Biochemist: Which surface does this 66-residue minibinder cover? The target is a UbiC transcription regulator-associated domain-containing protein from a Bacillota bacterium.

Target: MANETIKAKVIQLVQKDPFLSIDEIAAQVETTPRYVRTILSEANLSLLQLRKHYARMMELQLNRDQAAAELKQYEPQLKLVKVKDAAAAELLKQDPEAELLKISQMQRLDRIPVFCELITYLDLKLRLEDMSGPLRQILASAQEVDKLELKQSWVEVVVNQGNLSRLLLDRDDQPLLKLTYLLADGINSIAVETQWLPAEGILLRSQGGGFEIAADFS

Starting binder: GEIIIEEKFRVPKSDDEFLPRLVKLAVKLFNYFRKRGYEFSATIKPEETEDDEDVKARFRIKKKKS

This is the structural model for those sequences.
């Protein structure tokens, strides 16, 4: 009789590393190759299909790593500009003509390339020693809190935006996901954060009022 | 012309696969309509309630100008 622990280990192992052979899987979980094949069949898992999917995702990641390396060669410090953005002003309950601060940064989330923009009040005092890491953490540090509250979030499927294709996409005609977050310190909304990432090969789940981003191996 | 489709879904919090499926559908529709000479965009906005999650989706489909 198969042990449920052995079944769970086999399923977890092939999803983590689909290039292991049946013999290698059996050796690692201390069972027979025949039982491994039975487990995979009962779970409707195909190593061939998993390997094809994983190879595709690794190819996409390699292309993203090459784009990131090119960006790193010329990578600027955080870009800070004054902007007028009526949509952001509306979300922040400001005059549509208000000058706001826009901060831009290229980031990696679990090896997925993400272009981040954050729009906030012009008079925000940023500490230069904290100008690395995620924009949300930089803003939280400036507000002297551990974490900003997330009031709203949404996702859009959109067309390529200018030069983002070289940073995020294999082809110019592929869709992007645009994630928008309204961030608060208590009852006051203080920032709008936008994240841009490839729409294909991504699994996007609800988590804590926002989104969890993962690579999609299906 | 332009077609706008808006739907609201009441989704149990235990169903953690609804949003991923909806986003994948939106991406498939984007690719489908782009190949046929249309512009497509989608906005998907989840909002938590006590027991459920309200998911609002807005799809916009517009014929590209030749």
């Amino acid at each position: 009789m198969a042990n449920e622990t052995i079944k769970a280990k086999v399923i977890q192992l092939v999803q983590k590393d689909p290039f292991l052979s049946i013999d290698e899987i059996a050796a690692q979980v201390e069972t027979t190759p025949r039982y491994v094949r039975t487990i995979l069949s009962e779970a409707n898992l195909s190593l061939l299909q998993l390997r094809k999917h994983y190879a595709r995702m690794m190819e996409l990641q390699l292309n993203r790593d090459q784009a990131a390396a090119e960006l790193k060669q010329y990578e600027p410090q955080l870009k800070l500009v004054k902007v007028k953005d009526a949509a952001a002003a509306e979300l922040l309950k400001q005059d549509p003509e208000a000058e706001l601060l826009k901060i831009s940064q290229m980031q990696r989330l679990d090896r997925i390339p993400v272009f981040c923009e954050l729009i906030t009040y012009l008079d925000l005092k940023l500490r230069l020693e904290d100008m690395s890491g995620p924009l949300r953490q930089i803003l939280a540090s400036a507000q002297e809190v551990d974490k900003l509250e997330l009031k709203q979030s949404w996702v859009e499927v959109v067309v390529n935006q200018g030069n983002l294709s070289r940073l995020l996409l294999d082809r110019d005609d592929q869709p992007l996901l645009k994630l928008t977050y309204l961030l608060a310190d208590g009852i006051n909304s203080i920032a709008v954060e936008t994240q841009w990432l490839p729409a294909e090969g991504i699994l996007l789940r609800s988590q804590g009022g926002g989104f969890e981003i993962a690579a999609d191996f299906s | 012309g332009e077609i706008i489709i808006e739907e609201k879904f009441r989704v149990p919090k235990s169903d953690d696969e609804f949003l991923p499926r909806l986003v994948k559908l939106a991406v498939k529709l984007f690719n489908y309509f782009r190949k046929r000479g249309y512009e497509f965009s989608a906005t998907i906005k989840p909002e938590e309630t006590e027991d459920d999650e309200d998911v609002k989706a807005r799809f916009r489909i517009k014929k590209k100008k030749s």

Structural biologist: It covers several strands and their adjoining loops. The binder's second strand pairs with the target's Val155 and Val157, while its first helix lies across a largely hydrophobic patch bordered by charged residues. Every structure and outcome here is predicted by a model, with no binding measured.

Biochemist: Is R34N a predicted improvement over the starting binder?

Structural biologist: No, it's on par. Arg34, on the binder's helix, forms a salt bridge and a backbone hydrogen bond with the target's Asp173. The shorter, neutral asparagine makes no lasting contact, so those interactions seem dispensable. The starting design remains the current lead.

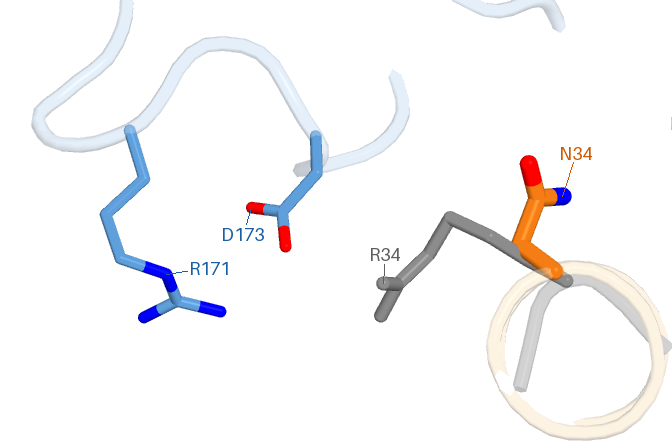
R34N near the target's Arg171 and Asp173, with the old side chain gray, the new one orange and target residues blue. Here and below, any dashes link polar atoms that lie close in one sampled model; the discussion ignores those that don't recur across predictions.

Biochemist: Is F30I expected to harm or help the complex?

Structural biologist: Neither; it's roughly neutral. Phe30, on the helix, rests against the target's Val157, Val158, Val159 and Pro175. Isoleucine loses the proline but keeps the valines, so a smaller hydrophobic group apparently suffices. Phe30 stays.

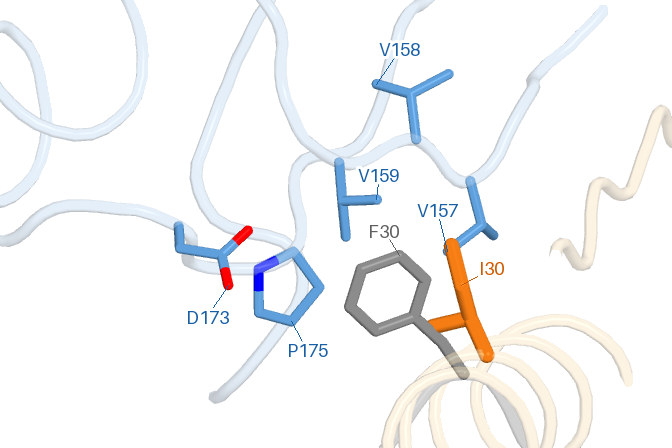
F30I beside the target's Val157, Val158, Val159 and Pro175.

Biochemist: I only have budget for candidates predicted to improve binding. Does V27Y qualify?

Structural biologist: It doesn't; predicted binding drops sharply. The helix's Val27 nestles against the target's Val157 and Ala199. With tyrosine, the model finds no reliable binding arrangement, probably because the large ring cannot fit there. Val27 stays.

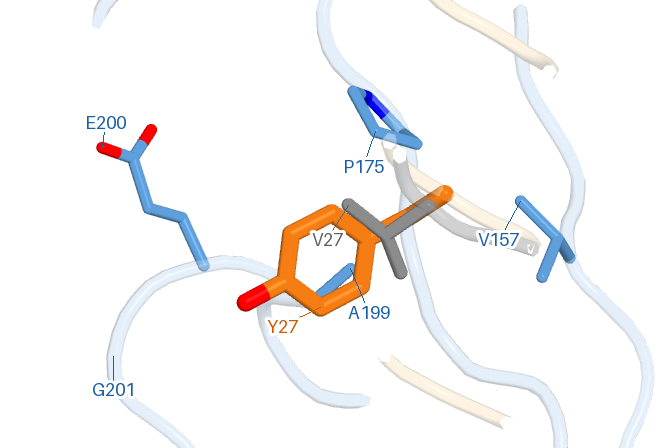
V27Y among the target's Val157, Pro175, Ala199 and Glu200.

Biochemist: Does P46Q help or hurt in the model?

Structural biologist: It hurts. Pro46, in the binder's second strand, touches the target's Phe211. Glutamine keeps that contact and adds hydrogen bonds to Ser153, Ser206 and the backbone of Gly209 and Gly210, although the binder's Arg34 loses its backbone hydrogen bond to Asp173. The contacts don't readily explain the decline; proline's rigidity may matter. The candidate is dropped.

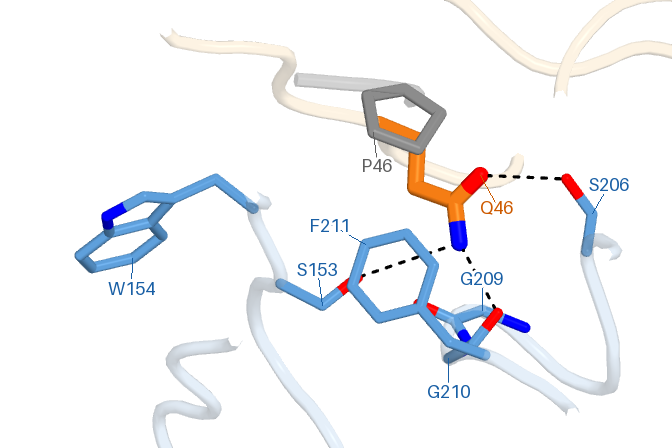
P46Q with the target's Ser153, Ser206, Gly209, Gly210 and Phe211.

Biochemist: Can E53L be regarded as beneficial for predicted engagement of the target?

Structural biologist: Yes, it is beneficial. Glu53, in the binder's third strand, hydrogen-bonds to the target's Ser206. Leucine packs against that serine instead, and the binder's Glu48 takes over the hydrogen bond. Removing a charge that is costly to shield from water may contribute. This becomes the current lead.

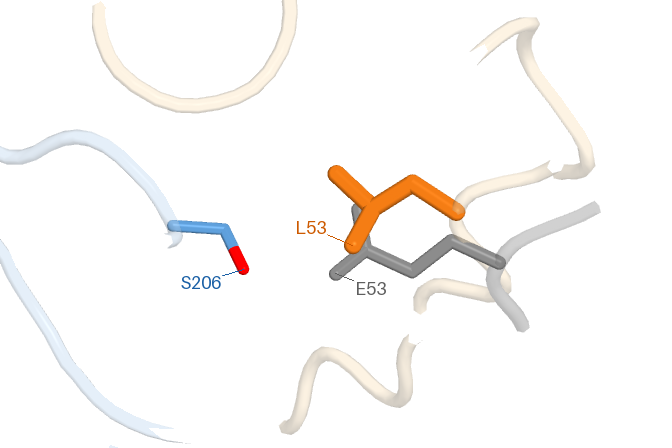
E53L next to the target's Ser206.

Biochemist: Are D16P and P46L together a predicted improvement over the current lead?

Structural biologist: No, they're a step backward. In a binder loop, Asp16 has a backbone hydrogen bond to the target's Arg205, which proline only grazes. Leu46 keeps the target's Phe211 and gains a backbone bond with Ser153, while the binder's Glu48 loses its bonds to Ser206 and Gly208 and finds Gly209. This candidate can't tell us which replacement is responsible, and neither is kept.

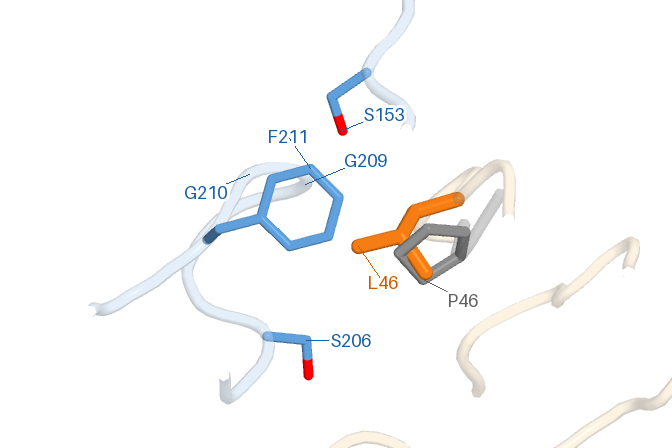
P46L near the target's Ser153, Ser206 and Phe211.

Biochemist: Is L19F harmful or helpful to the modelled complex?

Structural biologist: Helpful. Leu19, on the helix, sits against the target's Arg205, Ser206 and Phe211. Phenylalanine keeps these and reaches Leu204, while the binder's Pro20, Val23 and Pro46 gain contact with Leu203, Leu204 and Ser206, respectively. The flat ring seems to fill this site better, outweighing a lost salt bridge between the binder's Glu17 and the target's Arg205. Phe19 joins Leu53 in the current lead.

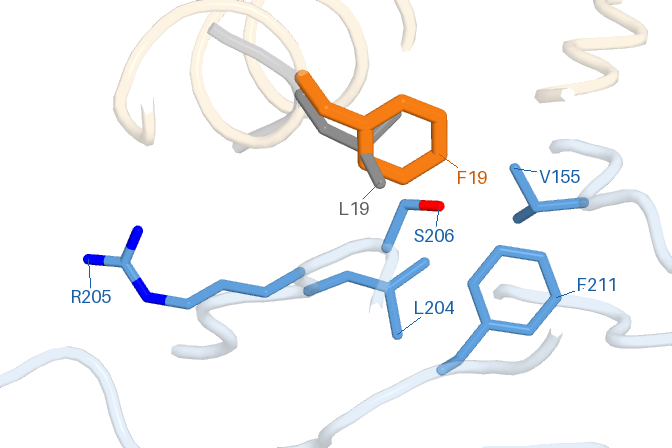
L19F against the target's Leu204, Arg205, Ser206 and Phe211.

Biochemist: Does F19W earn a place in my budget?

Structural biologist: It doesn't; predicted binding falls a long way. Tryptophan gains the target's Val155 but gives up Leu204. The binder's Pro20 and Pro46 lose Arg205 and Ser206, and its Arg34 ends up near the target's like-charged Arg171. The larger ring plausibly shifts the whole binder. Phe19 stays.

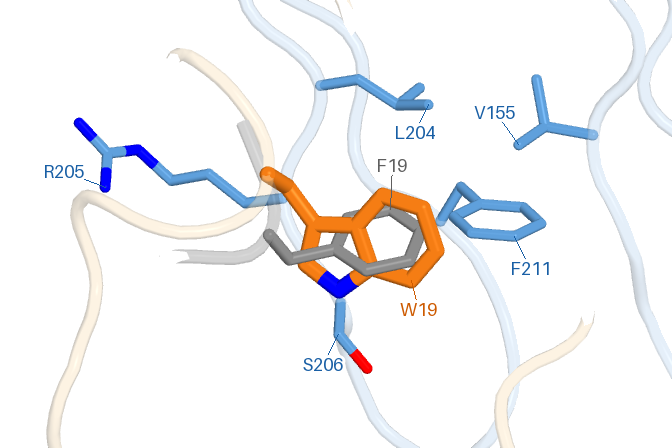
F19W with the target's Val155, Leu204, Arg205 and Phe211.

Biochemist: Do F19K and L53F together help or hurt the prediction?

Structural biologist: They hurt badly. The binder's Phe19 and Leu53 both pack by the target's Ser206, and with these replacements the model cannot place the binder with confidence. Lysine brings a charge to a hydrophobic site beside the target's Arg205, and phenylalanine adds bulk at 53. Either could be responsible, and both are discarded.

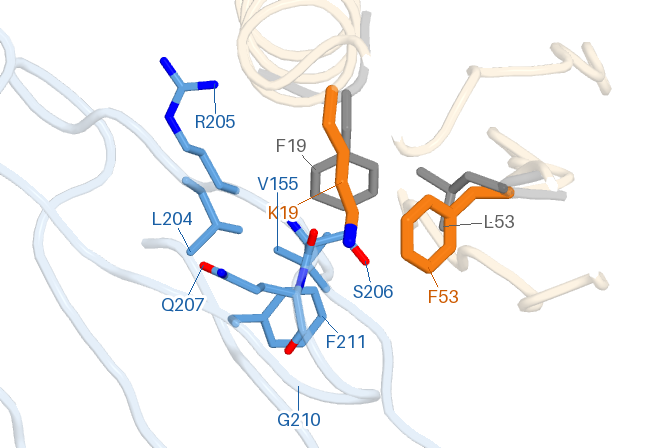
F19K and L53F laid onto the earlier design's pose, near the target's Leu204, Arg205, Ser206 and Phe211.

Biochemist: Would the model count N31T as beneficial?

Structural biologist: No, it is inconsequential. The helix's Asn31 hydrogen-bonds to the target's Glu200, whereas threonine merely brushes Pro175. The binder's Val27 gains contact with that proline and its Arg34 forms a salt bridge with Asp173, which may compensate. Asn31 stays.

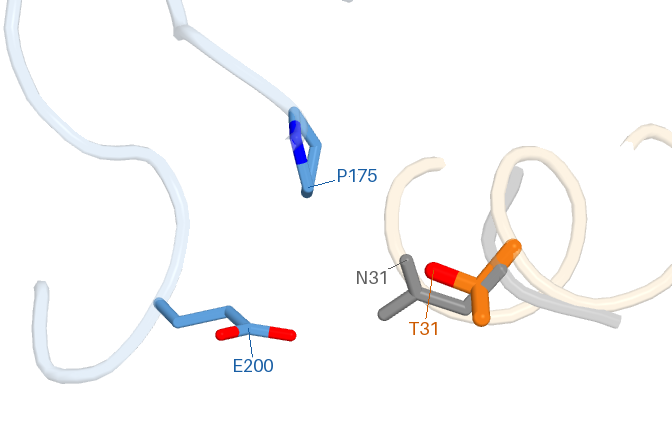
N31T near the target's Pro175 and Glu200.

Biochemist: Are N31H and R34W together expected to improve on the current lead?

Structural biologist: Yes, they're an improvement. Histidine preserves Asn31's hydrogen bond to the target's Glu200 and adds packing on Pro175. Tryptophan retains Arg34's contact with the target's Val159 and also lies against Asp173. The rings may cover these loops better, although the binder's Val23 loses Leu177 and Leu204, and its Phe30 loses Val158. Neither replacement appears alone, so the credit goes to the pair, and both enter the current lead.

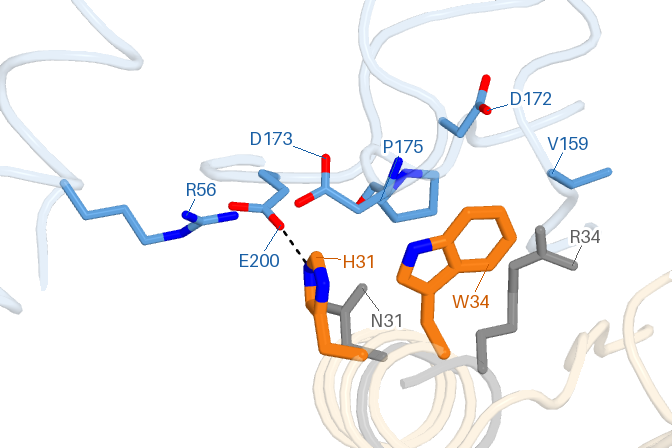
N31H and R34W by the target's Val159, Asp173, Pro175 and Glu200.

Biochemist: Is D16E predicted to be harmful or helpful?

Structural biologist: Neither, it's about neutral. The binder's Asp16 by now hardly reaches the target's Arg205. Glutamate restores a backbone hydrogen bond there, but a bond at this loop seems to be worth little. Asp16 stays.

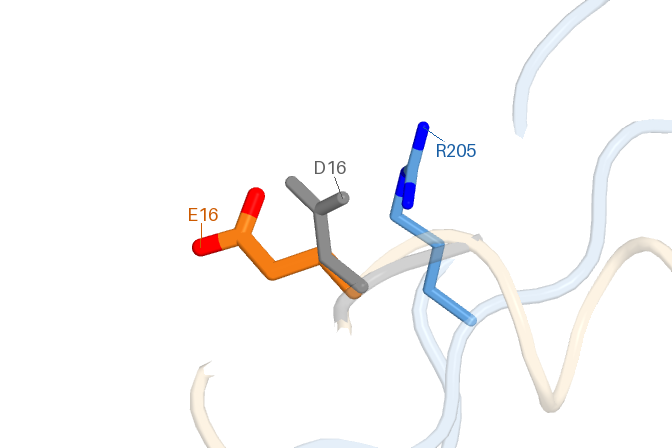
D16E beside the target's Arg205.

Biochemist: Does P46L on its own qualify for my budget?

Structural biologist: It doesn't; computed binding goes down. The binder's Pro46 now touches the target's Ser206 and Phe211, and leucine keeps only Phe211. The binder's Glu48 also trades its bond to the Gly208 backbone for one to Ser206. Since glutamine fares poorly too, proline's compact, rigid shape probably matters more than polarity. Pro46 stays.

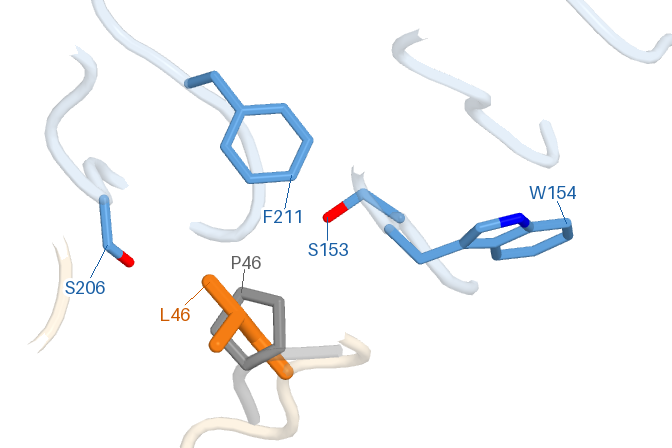
P46L with the target's Ser153, Trp154, Ser206 and Phe211.

Biochemist: Does K28D help or hurt predicted binding?

Structural biologist: Neither. At this position on the binder's helix, neither lysine nor aspartate makes lasting contact with the target, which likely explains why reversing the charge matters so little. The binder's Val23 regains the target's Leu204 without evident benefit. Lys28 stays.

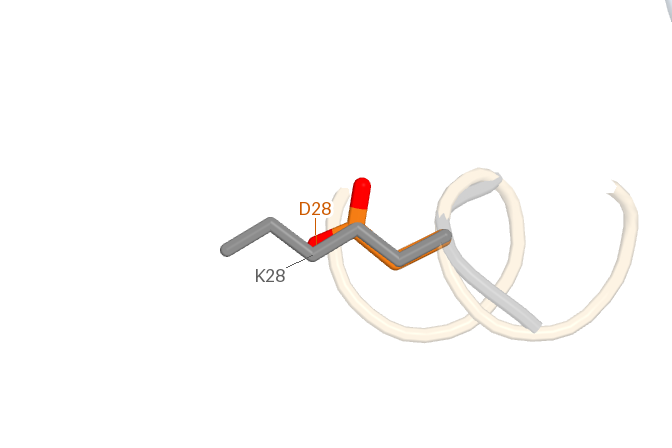
K28D, with no target residue close enough to be drawn.

Biochemist: Can K65E be considered beneficial in the model?

Structural biologist: No, it makes little difference. Lys65 is in the binder's tail, where it has no persistent contact with the target, and glutamate has none either. The current lead is unchanged.

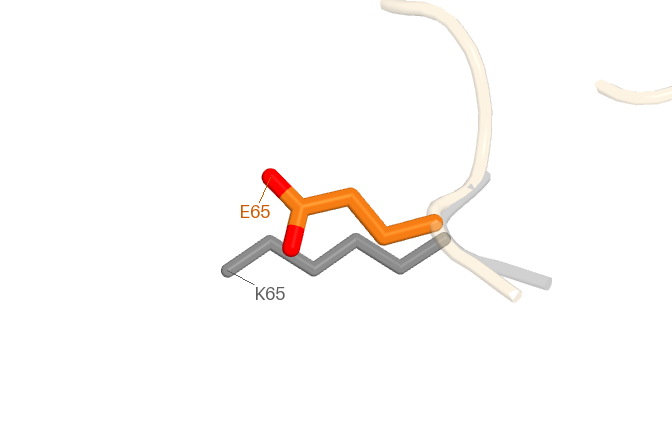
K65E, with no target residue near enough to show.

Biochemist: Which design comes out best overall?

Structural biologist: The one carrying E53L, L19F, N31H and R34W. It is predicted to bind far better than the starting design, with a confidently modelled interface.

Final binder: GEIIIEEKFRVPKSDDEFFPRLVKLAVKLFHYFWKRGYEFSATIKPEETEDDLDVKARFRIKKKKS

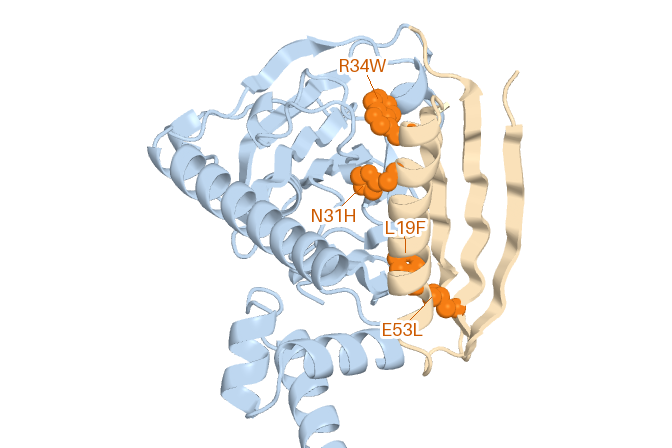
The whole final complex, with the target pale blue, the binder pale orange and side chains that differ from the start as orange spheres.

Biochemist: What does this target want from a binder?

Structural biologist: The predictions favor close packing around a paired strand. The binder's Ala42 and Ile44 bond backbone to backbone with the target's Val157 and Val155, and its Lys24 forms a salt bridge with Asp216, though no candidate tests these.

On the binder's helix, they favor phenylalanine at 19 against the target's Leu204 and Phe211, a small hydrophobic residue at 27 against Val157, and phenylalanine or isoleucine at 30. His31 and Trp34 do well together over the target's Val159, Asp173, Pro175 and Glu200. Near the target's Ser206, the preference is for proline at binder position 46 and leucine at 53.

The predictions argue against oversized rings, namely tryptophan at 19 and tyrosine at 27, against glutamine or leucine at 46, and against combining Lys19 with Phe53. Reversing the charge at 28 or 65 offers little, and extra hydrogen bonds alone do not ensure stronger predicted binding.